# Varying an antibody interface against an anti-sigma-factor antagonist

A phenylalanine on one helix of the target, an anti-sigma-factor antagonist from Alphaproteobacteria, presents its aromatic ring right beside a glutamate. The binder that faces it is an antibody Fv, made of a heavy and a light variable domain. All structures and binding changes described here are computed predictions, and none has been checked by measurement.

Target sequence: MKYRFDERGDTLYVNVSDVLTFEDHEVFNPVIQEIEDGPAANVVVDLQELKTVDSAGIGLLLLANDRAKKKGKSFKISNLQGHVAVVAELFKFDQLVDVIN

Starting design: VH: QVQLVQSGAEVKKPGASVKVSCKASGYTFTDHAIHWVRQAPGQGLEWMGYIIPKRGTTKYAQNFQDRVTMTRDTSISTAYMELSRLRSDDTAVYYCARNGRYGLEEGFGYWGQGTTVTVSS VL: DIVMSQSPSSLSASVGDRVTITCKSSQSLSLYPGAPPLLAWYQQKPGKSPKLLIYWNSIRASGVPDRFSGSGSGTDFTLTISSLQPEDFATYYCQQTMYPYTFGQGTKLEIK

Structure prediction before any mutation:
């Protein structure tokens, strides 16, 4: 898993790329920390570059959502597509997290 | 095309150690965890632990925690499982396994051929 | 650890029969209500490595015939073979795919 931050105004954009699996728990920690403790009021996690996700990767995105919400921040997922969209549909991810196109 | 090829059968005495190798090919070795599963004669499957080759991070099943060591050599795409202080009830076939196609098939989709370890006096 | 219990321990059936094998877990295998249970099924023939049949309770692995299906929810799960074939003689295992990845004890299926 690779990631990039881009902050614009009061919104943190997080580009997540490559793959997001159970192996990425520690690599994802800096993303969680920036979402939770960073200055932005709004978070958008962009999955356009994400090739695949497993059940643990879904759990990491839900954790990010929970941590943002606990700090009173908005949290959205953008660009669910390809295999990631198939997995998200099977896990009913859009019932738990705000998804935008 | 993904293959996991294990080292050959071993015969050991009680109290010895055994180290089983699992050579991976057909994929990027550091991209997937390697699990170890054993099967005693006429018995079911028992998960022993995993290693994440990229970092060497391990997790072990509780009943193996004090006797098992899992390692890897990324230069030759090979994982190892070492079991120490062998007992007769460690007689089993030992498998290495990998998750199926990345992020699609969550279960052990690829298995080595198994390594028979016999512990006898 | 999550305990996985299979039943029956063995059964015999004829070619063409519908066969069901059950697996029970000591706790829910879903990350949250409505998520697919993190459960896999394997087939193992004598002298061979296990073969993945089903993951996430109901999704067939690539190349698995459609006569194999998985179902269930909560803590109760079922593998169904809709029309038994001679090549289906094997032992079947369920596995929960959360850490620490525990297996059921197996169900031996014999063809009459």
């Amino acid at each position: 898993m690779k990631y990039r931050f881009d902050e614009r105004g009061d919104t943190l954009y997080v580009n997540v790329s490559d793959v997001l699996t159970f192996e990425d728990h520690e690599v994802f920690n800096p993303v969680i920390q920036e979402i939770e403790d960073g200055p932005a009021a709004n978070v958008v996690v962009d999955l356009q570059e994400l090739k695949t996700v497993d059940s643990a990767g879904i759990g990491l995105l839900l954790l990010a959502n929970d941590r943002a919400k606990k700090k009173g921040k908005s949290f959205k997922i953008s660009n669910l597509q390809g295999h990631v969209a198939v997995v998200a549909e099977l896990f009913k991810f859009d019932q738990l997290v705000d998804v935008i196109n | 095309q993904v293959q996991l090829v294990q080292s050959g059968a071993e015969v050991k005495k009680p109290g010895a150690s055994v180290k089983v190798s699992c050579k991976a090919s057909g994929y990027t070795f550091t991209d997937h965890a390697i699990h170890w599963v054993r099967q005693a004669p006429g018995q079911g499957l028992e998960w022993m632990g995993y290693i994440i080759p990229k970092r060497g991070t391990t997790k072990y099943a509780q009943n193996f925690q004090d006797r098992v060591t899992m390692t890897r050599d990324t230069s030759i795409s090979t994982a190892y499982m070492e079991l120490s202080r062998l007992r007769s009830d460690d007689t089993a076939v030992y498998y290495c396994a990998r998750n199926g196609r990345y992020g699609l098939e969550e279960g052990f989709g690829y298995w080595g051929q198994g390594t028979t370890v016999t512990v006898s006096s | 650890d999550i305990v996985m219990s299979q039943s029956p321990s063995s059964l015999s059936a004829s070619v063409g029969d519908r066969v069901t094998i059950t697996c029970k877990s000591s706790q829910s295998l879903s990350l949250y209500p409505g998520a697919p249970p993190l459960l896999a099924w394997y087939q193992q023939k004598p002298g061979k490595s296990p073969k993945l049949l089903i993951y996430w309770n109901s999704i067939r692995a690539s190349g698995v015939p459609d006569r194999f299906s998985g179902s269930g929810s909560g803590t109760d799960f079922t593998l169904t073979i809709s029309s038994l074939q001679p090549e289906d003689f094997a032992t079947y295992y369920c596995q929960q795919t959360m850490y620490p990845y525990t297996f059921g004890q197996g169900t031996k299926l014999e063809i009459k």

Binder residues carry the prefix H: (heavy) or L: (light), and target residues carry none. Numbering is sequential along each chain. Each step is compared with the baseline, the best design so far, and a mutation is carried forward only where stated.

## Step 1. H:p.Tyr102Ile

In CDR-H3, H:Tyr102 rests against Val19 and Thr52. The isoleucine variant shows essentially unchanged predicted binding. The smaller side chain finds no lasting partner, which suggests that the ring's packing contributes little.

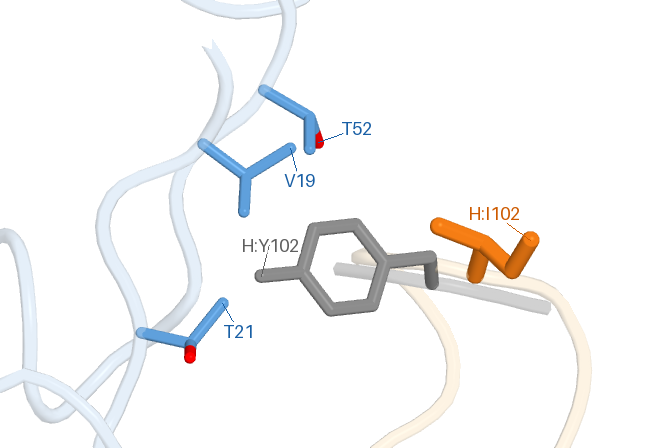
H:p.Tyr102Ile with Val19, Thr21 and Thr52, showing the old side chain in gray, the new one in orange and target residues in blue. In every panel, a dashed line is a polar contact in that particular model; some don't hold up in repeat predictions, and the text doesn't count them.

## Step 2. H:p.Arg55Ser

H:Arg55 in CDR-H2 grazes Glu23, Glu26 and Val27. On this prediction, serine would make binding about the same. It makes no steady contact, so a positive charge held only loosely near these glutamates appears dispensable.

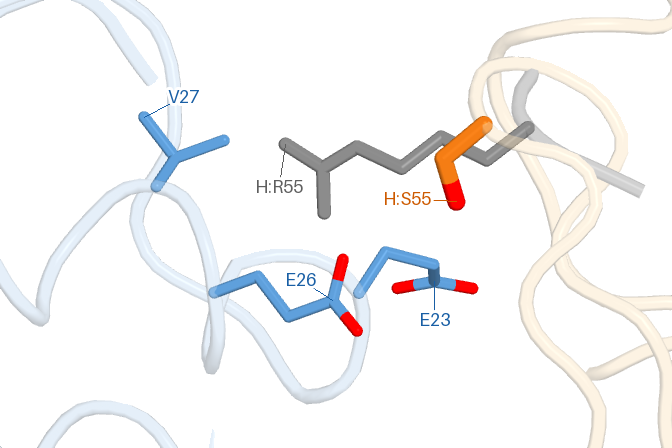
H:p.Arg55Ser with target Glu23, Glu26 and Val27.

## Step 3. H:p.Asn99Tyr

H:Asn99 in CDR-H3 just reaches Phe22. After mutation to tyrosine, the computed affinity is much the same. The new ring does pack against Phe22, and the contacts do not explain why this brings no gain.

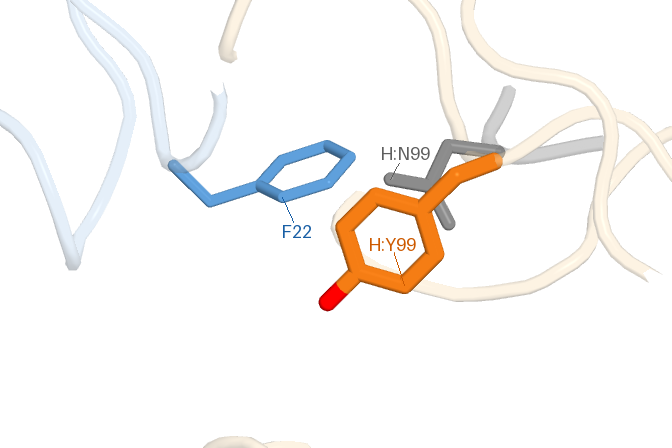
H:p.Asn99Tyr with target Phe22.

## Step 4. H:p.Thr30His

H:Thr30 in CDR-H1 has no persistent contact with the target. The histidine variant shows little change in predicted binding. Histidine finds no partner either, as expected of a position outside the interface.

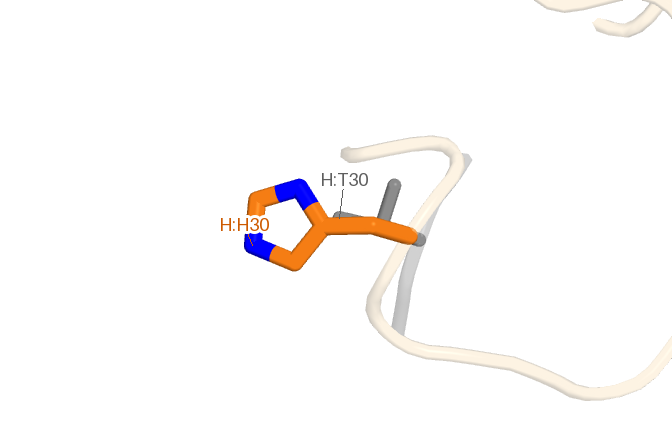
H:p.Thr30His, with no target residue near enough to draw.

## Step 5. H:p.Leu104Tyr

H:Leu104 in CDR-H3 lies against His83. On this prediction, tyrosine would make binding stronger, and the mutation enters the baseline.

Tyrosine keeps the same partner, and its flat ring may suit the imidazole better than a branched aliphatic group does. Elsewhere, H:Tyr102 gains contacts with Phe22 and Glu23 while L:Trp56 leaves Val87, so the benefit need not be purely local.

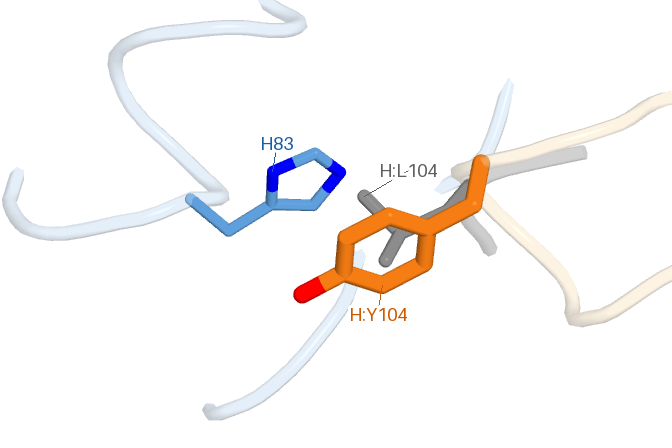
H:p.Leu104Tyr with target His83.

## Step 6. H:p.Tyr102Asp

H:Tyr102 now packs against Thr21, Phe22, Glu23 and Asp54, and hydrogen bonds to Glu23. After mutation to aspartate, the predicted affinity is about the same.

Aspartate only brushes Thr52. H:Gly103 loses its bond to His83, while H:Tyr104, L:Leu31 and L:Ala35 gain packing that may compensate. With both isoleucine and aspartate tolerated, this position seems less important than its contacts suggest.

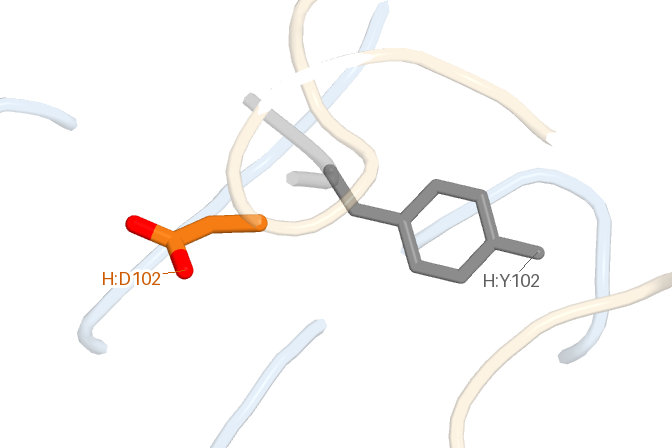
H:p.Tyr102Asp, with the old binder laid onto the new pose and no target residue near enough to draw.

## Step 7. L:p.Gly34Tyr

L:Gly34 in CDR-L1 makes glancing contact with Lys92. The tyrosine variant shows reduced predicted binding. Its ring merely skims Lys92 and Gln95, which does not explain the loss. The loop may need the backbone freedom of glycine, which here follows a proline.

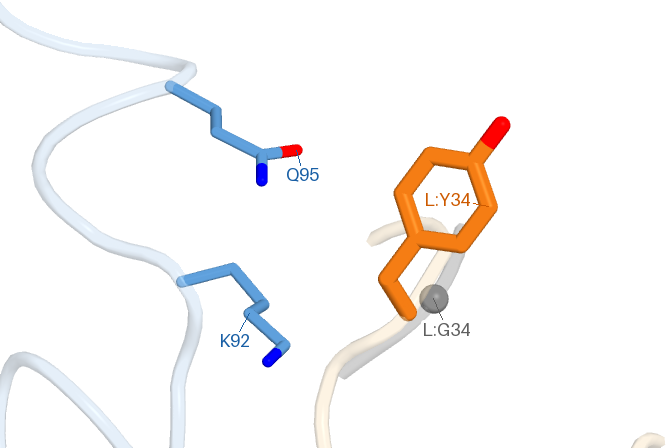
L:p.Gly34Tyr with target Lys92 and Gln95.

## Step 8. L:p.Pro36Trp

L:Pro36 in CDR-L1 sits against the hydrophobic pair Leu90 and Phe91. On this prediction, tryptophan would make binding much weaker. The complex cannot be modelled reliably, so new contacts are unknown. Proline probably both shapes the loop and fits a space too small for an indole.

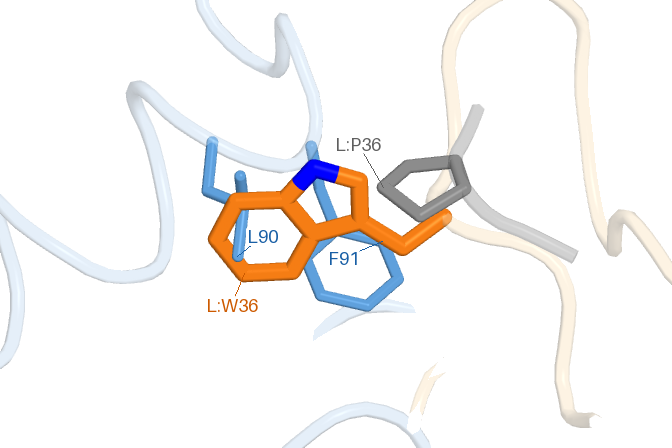
L:p.Pro36Trp laid onto the earlier design's pose, with target Leu90 and Phe91.

## Step 9. L:p.Leu38Tyr

L:Leu38, also in CDR-L1, contacts Ser55 and Phe91. After mutation to tyrosine, the computed affinity is far lower. No dependable arrangement of the complex emerges. A plausible cause is that the longer, rigid side chain crowds the target where leucine fits.

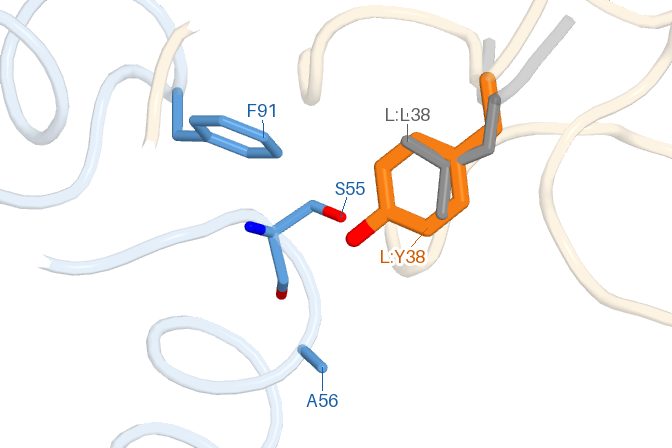
L:p.Leu38Tyr with target Ser55, Ala56 and Phe91.

## Step 10. H:p.Glu106Tyr

H:Glu106 in CDR-H3 hydrogen bonds to both the backbone and the side chain of Ser55. It packs against that serine and against Asp54, whose negative charge it shares. The tyrosine variant shows greatly reduced predicted binding.

Its position on the target is too uncertain for contacts to be assigned. Removing a like charge ought to relieve repulsion, but a bulky phenol presumably cannot reproduce the carboxylate's hold on Ser55.

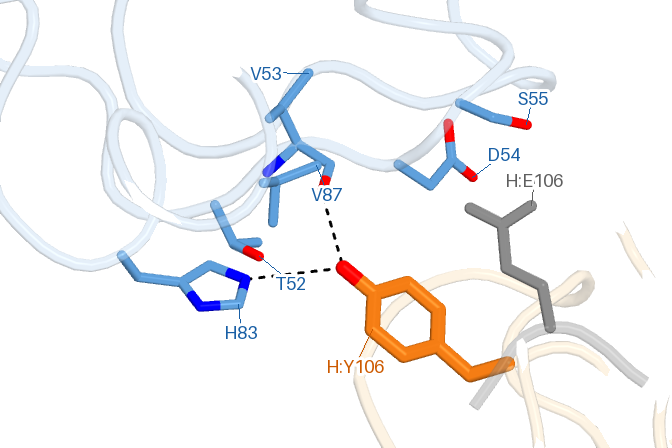
H:p.Glu106Tyr with target Thr52, Val53, Asp54, Ser55, His83 and Val87.

## Step 11. L:p.Tyr99Pro

L:Tyr99 in CDR-L3 makes no steady contact with the target. On this prediction, proline would make binding stronger, and it joins H:Tyr104 in the baseline.

Proline packs against Phe22, and L:Leu31 gains contact with Ile58. The compact, nonpolar proline ring is a good partner for an aromatic face, and its restricted backbone may also steady the loop.

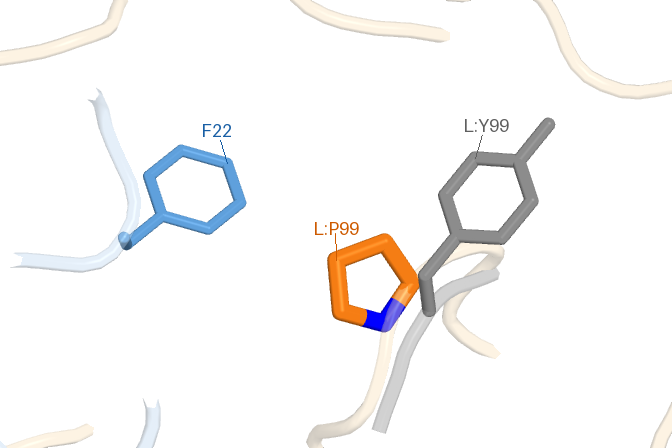
L:p.Tyr99Pro with target Phe22.

## Step 12. H:p.Glu106Asp

H:Glu106 still bonds to the backbone and side chain of Ser55, close to Asp54. After mutation to aspartate, one methylene shorter, the predicted affinity is far lower.

Aspartate keeps the side-chain bond and the unfavorable acidic neighbor but loses the backbone bond. H:Tyr102 also loses contacts, while H:His35 and L:Trp56 gain some. Together with step 10, this suggests that the site needs a carboxylate delivered at glutamate's length.

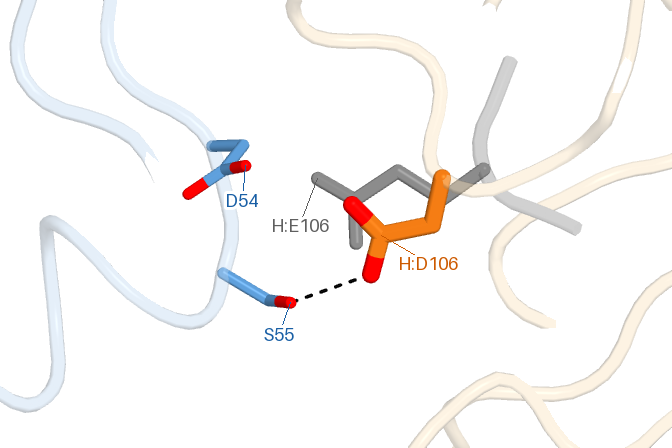
H:p.Glu106Asp with target Asp54 and Ser55.

## Step 13. H:p.Tyr50Ile

H:Tyr50 in CDR-H2 packs against Phe22. The isoleucine variant shows reduced predicted binding.

Isoleucine still touches Phe22, and H:Arg55 gains a salt bridge to Glu26, but H:Tyr102 leaves Phe22 and Asp54, and L:Leu31 trades Ile58 for Ser55. A broad aromatic ring probably supports Phe22 better than a short branched group.

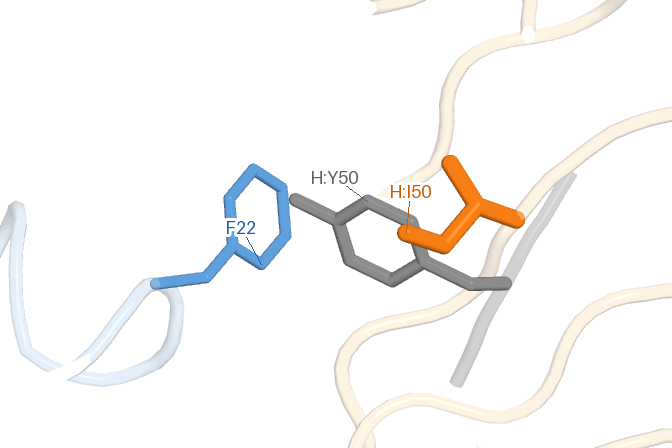
H:p.Tyr50Ile with target Phe22.

## Step 14. L:p.Tyr101Gly

L:Tyr101 in CDR-L3 only grazes Phe22. On this prediction, glycine would make binding weaker.

Glycine has no stable target contact, and H:Tyr102 loses Phe22 and Glu23, although the light chain gains packing elsewhere. The ring of L:Tyr101 may buttress neighboring loops, a role that its faint target contact would not reveal.

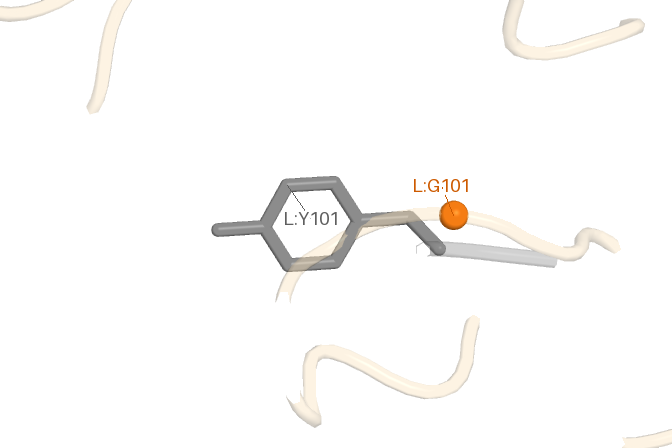
L:p.Tyr101Gly, with the old binder laid onto the new pose and no target residue near enough to draw.

## Step 15. L:p.Leu31Ala

L:Leu31 in CDR-L1 lies against Ile58 and Phe91. After mutation to alanine, the computed affinity is lower.

Alanine holds neither partner, and L:Pro99 loses Phe22, while H:Glu106 and L:Trp56 add some packing. A methyl group is apparently too short to cover this hydrophobic surface.

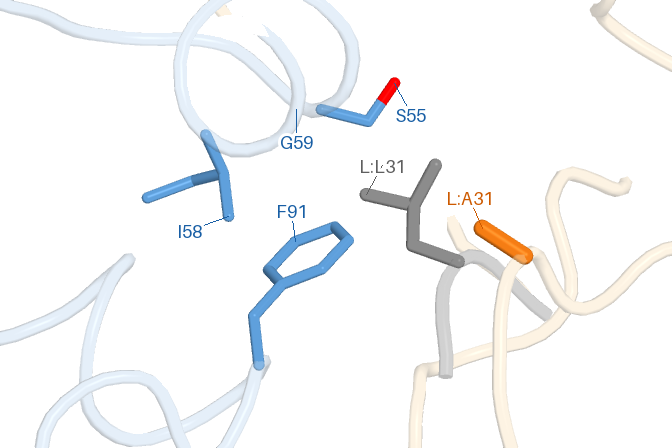
L:p.Leu31Ala with target Ser55, Ile58, Gly59 and Phe91.

## Step 16. H:p.Gly103Asn

H:Gly103 in CDR-H3 hydrogen bonds through its backbone to His83. The asparagine variant shows reduced predicted binding. The bond disappears, leaving only light contact with Thr52 and Asp54, and neighboring H:Tyr102 loses packing. A side chain here probably forces the backbone into another shape.

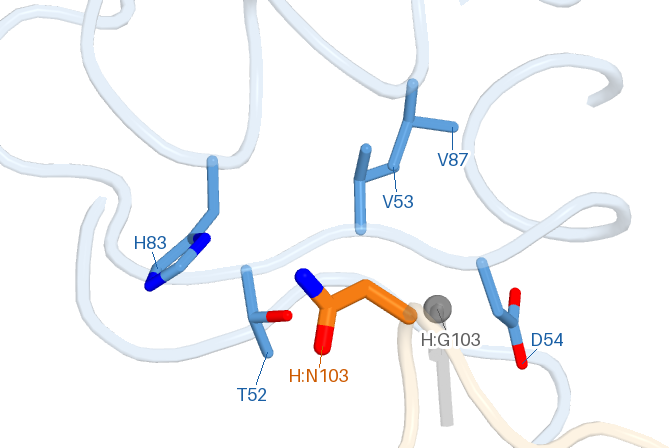
H:p.Gly103Asn with target Thr52, Val53, Asp54, His83 and Val87.

## Step 17. H:p.Gly103Thr

The same glycine, bonded to His83 in the baseline, now becomes threonine. On this prediction, the mutation would make binding weaker.

The bond is again lost, and threonine only skims Val19, Thr21, Thr52 and Asp54. Similar results from differently shaped side chains suggest that the loop needs glycine's small size or flexibility.

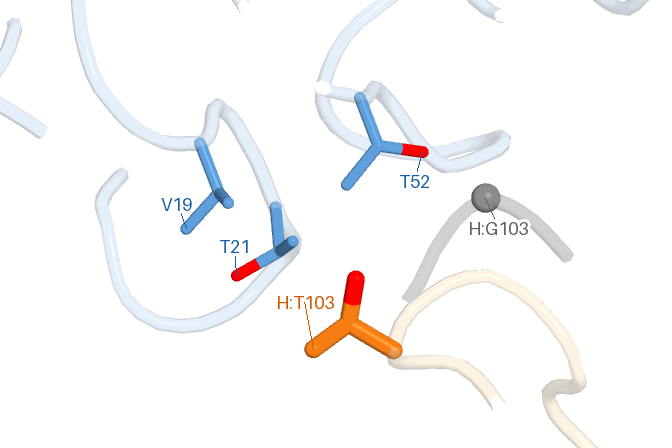
H:p.Gly103Thr, with the old binder laid onto the new pose, beside target Val19, Thr21 and Thr52.

## Step 18. H:p.His32Arg

H:His32 in CDR-H1 just reaches Glu23. After mutation to arginine, the predicted affinity is higher, and the variant becomes the baseline.

Arginine packs against Glu23, forms a salt bridge with it and hydrogen bonds to Thr21. Its length and positive charge likely suit this acidic patch better than the shorter, mostly neutral histidine. H:Thr57 also gains a hydrogen bond to Glu26, and H:Ala33 and H:Tyr104 add packing, while H:Tyr102 gives up Thr21, Phe22 and its bond to Glu23.

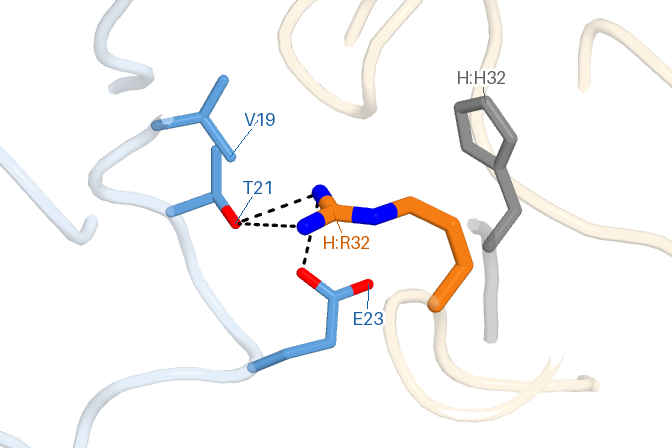
H:p.His32Arg with target Val19, Thr21 and Glu23.

## The resulting design

The best design of the series carries H:p.His32Arg/H:p.Leu104Tyr/L:p.Tyr99Pro. It is predicted to bind far better than the starting design, and its interface is modelled with confidence.

Final design: VH: QVQLVQSGAEVKKPGASVKVSCKASGYTFTDRAIHWVRQAPGQGLEWMGYIIPKRGTTKYAQNFQDRVTMTRDTSISTAYMELSRLRSDDTAVYYCARNGRYGYEEGFGYWGQGTTVTVSS VL: DIVMSQSPSSLSASVGDRVTITCKSSQSLSLYPGAPPLLAWYQQKPGKSPKLLIYWNSIRASGVPDRFSGSGSGTDFTLTISSLQPEDFATYYCQQTMPPYTFGQGTKLEIK

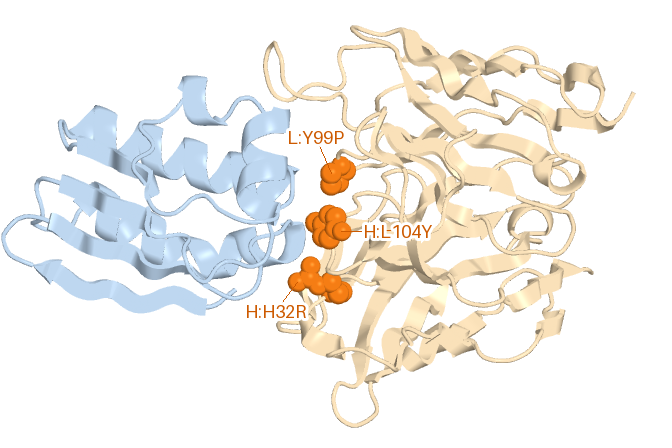
The whole final complex, with the target in pale blue, the binder in pale orange and side chains that differ from the start as orange spheres.

## What this target wants from a binder

Around Phe22, the predictions favor rings: an aromatic one at H:Tyr50, a compact one at L:Pro99 and a probable supporting one at L:Tyr101. Neighboring Glu23 is best met by the long, positive side chain of H:Arg32. In CDR-H3, they favor the full-length carboxylate of H:Glu106 for Ser55, aromatic H:Tyr104 against His83, and no side chain at H:Gly103.

The hydrophobic surface around Leu90 and Phe91 is covered by the light chain, including L:Tyr32 and L:Trp56, which are not varied here. On and beside that surface, the predictions favor nonpolar side chains of moderate size at L:Leu31, L:Pro36 and L:Leu38.

They argue against large aromatics at L:Gly34, L:Pro36, L:Leu38 and H:Glu106, and against shortening H:Glu106 or L:Leu31. The substitutions tried at H:Thr30, H:Arg55, H:Asn99 and H:Tyr102 make little predicted difference, even where they add or remove contacts.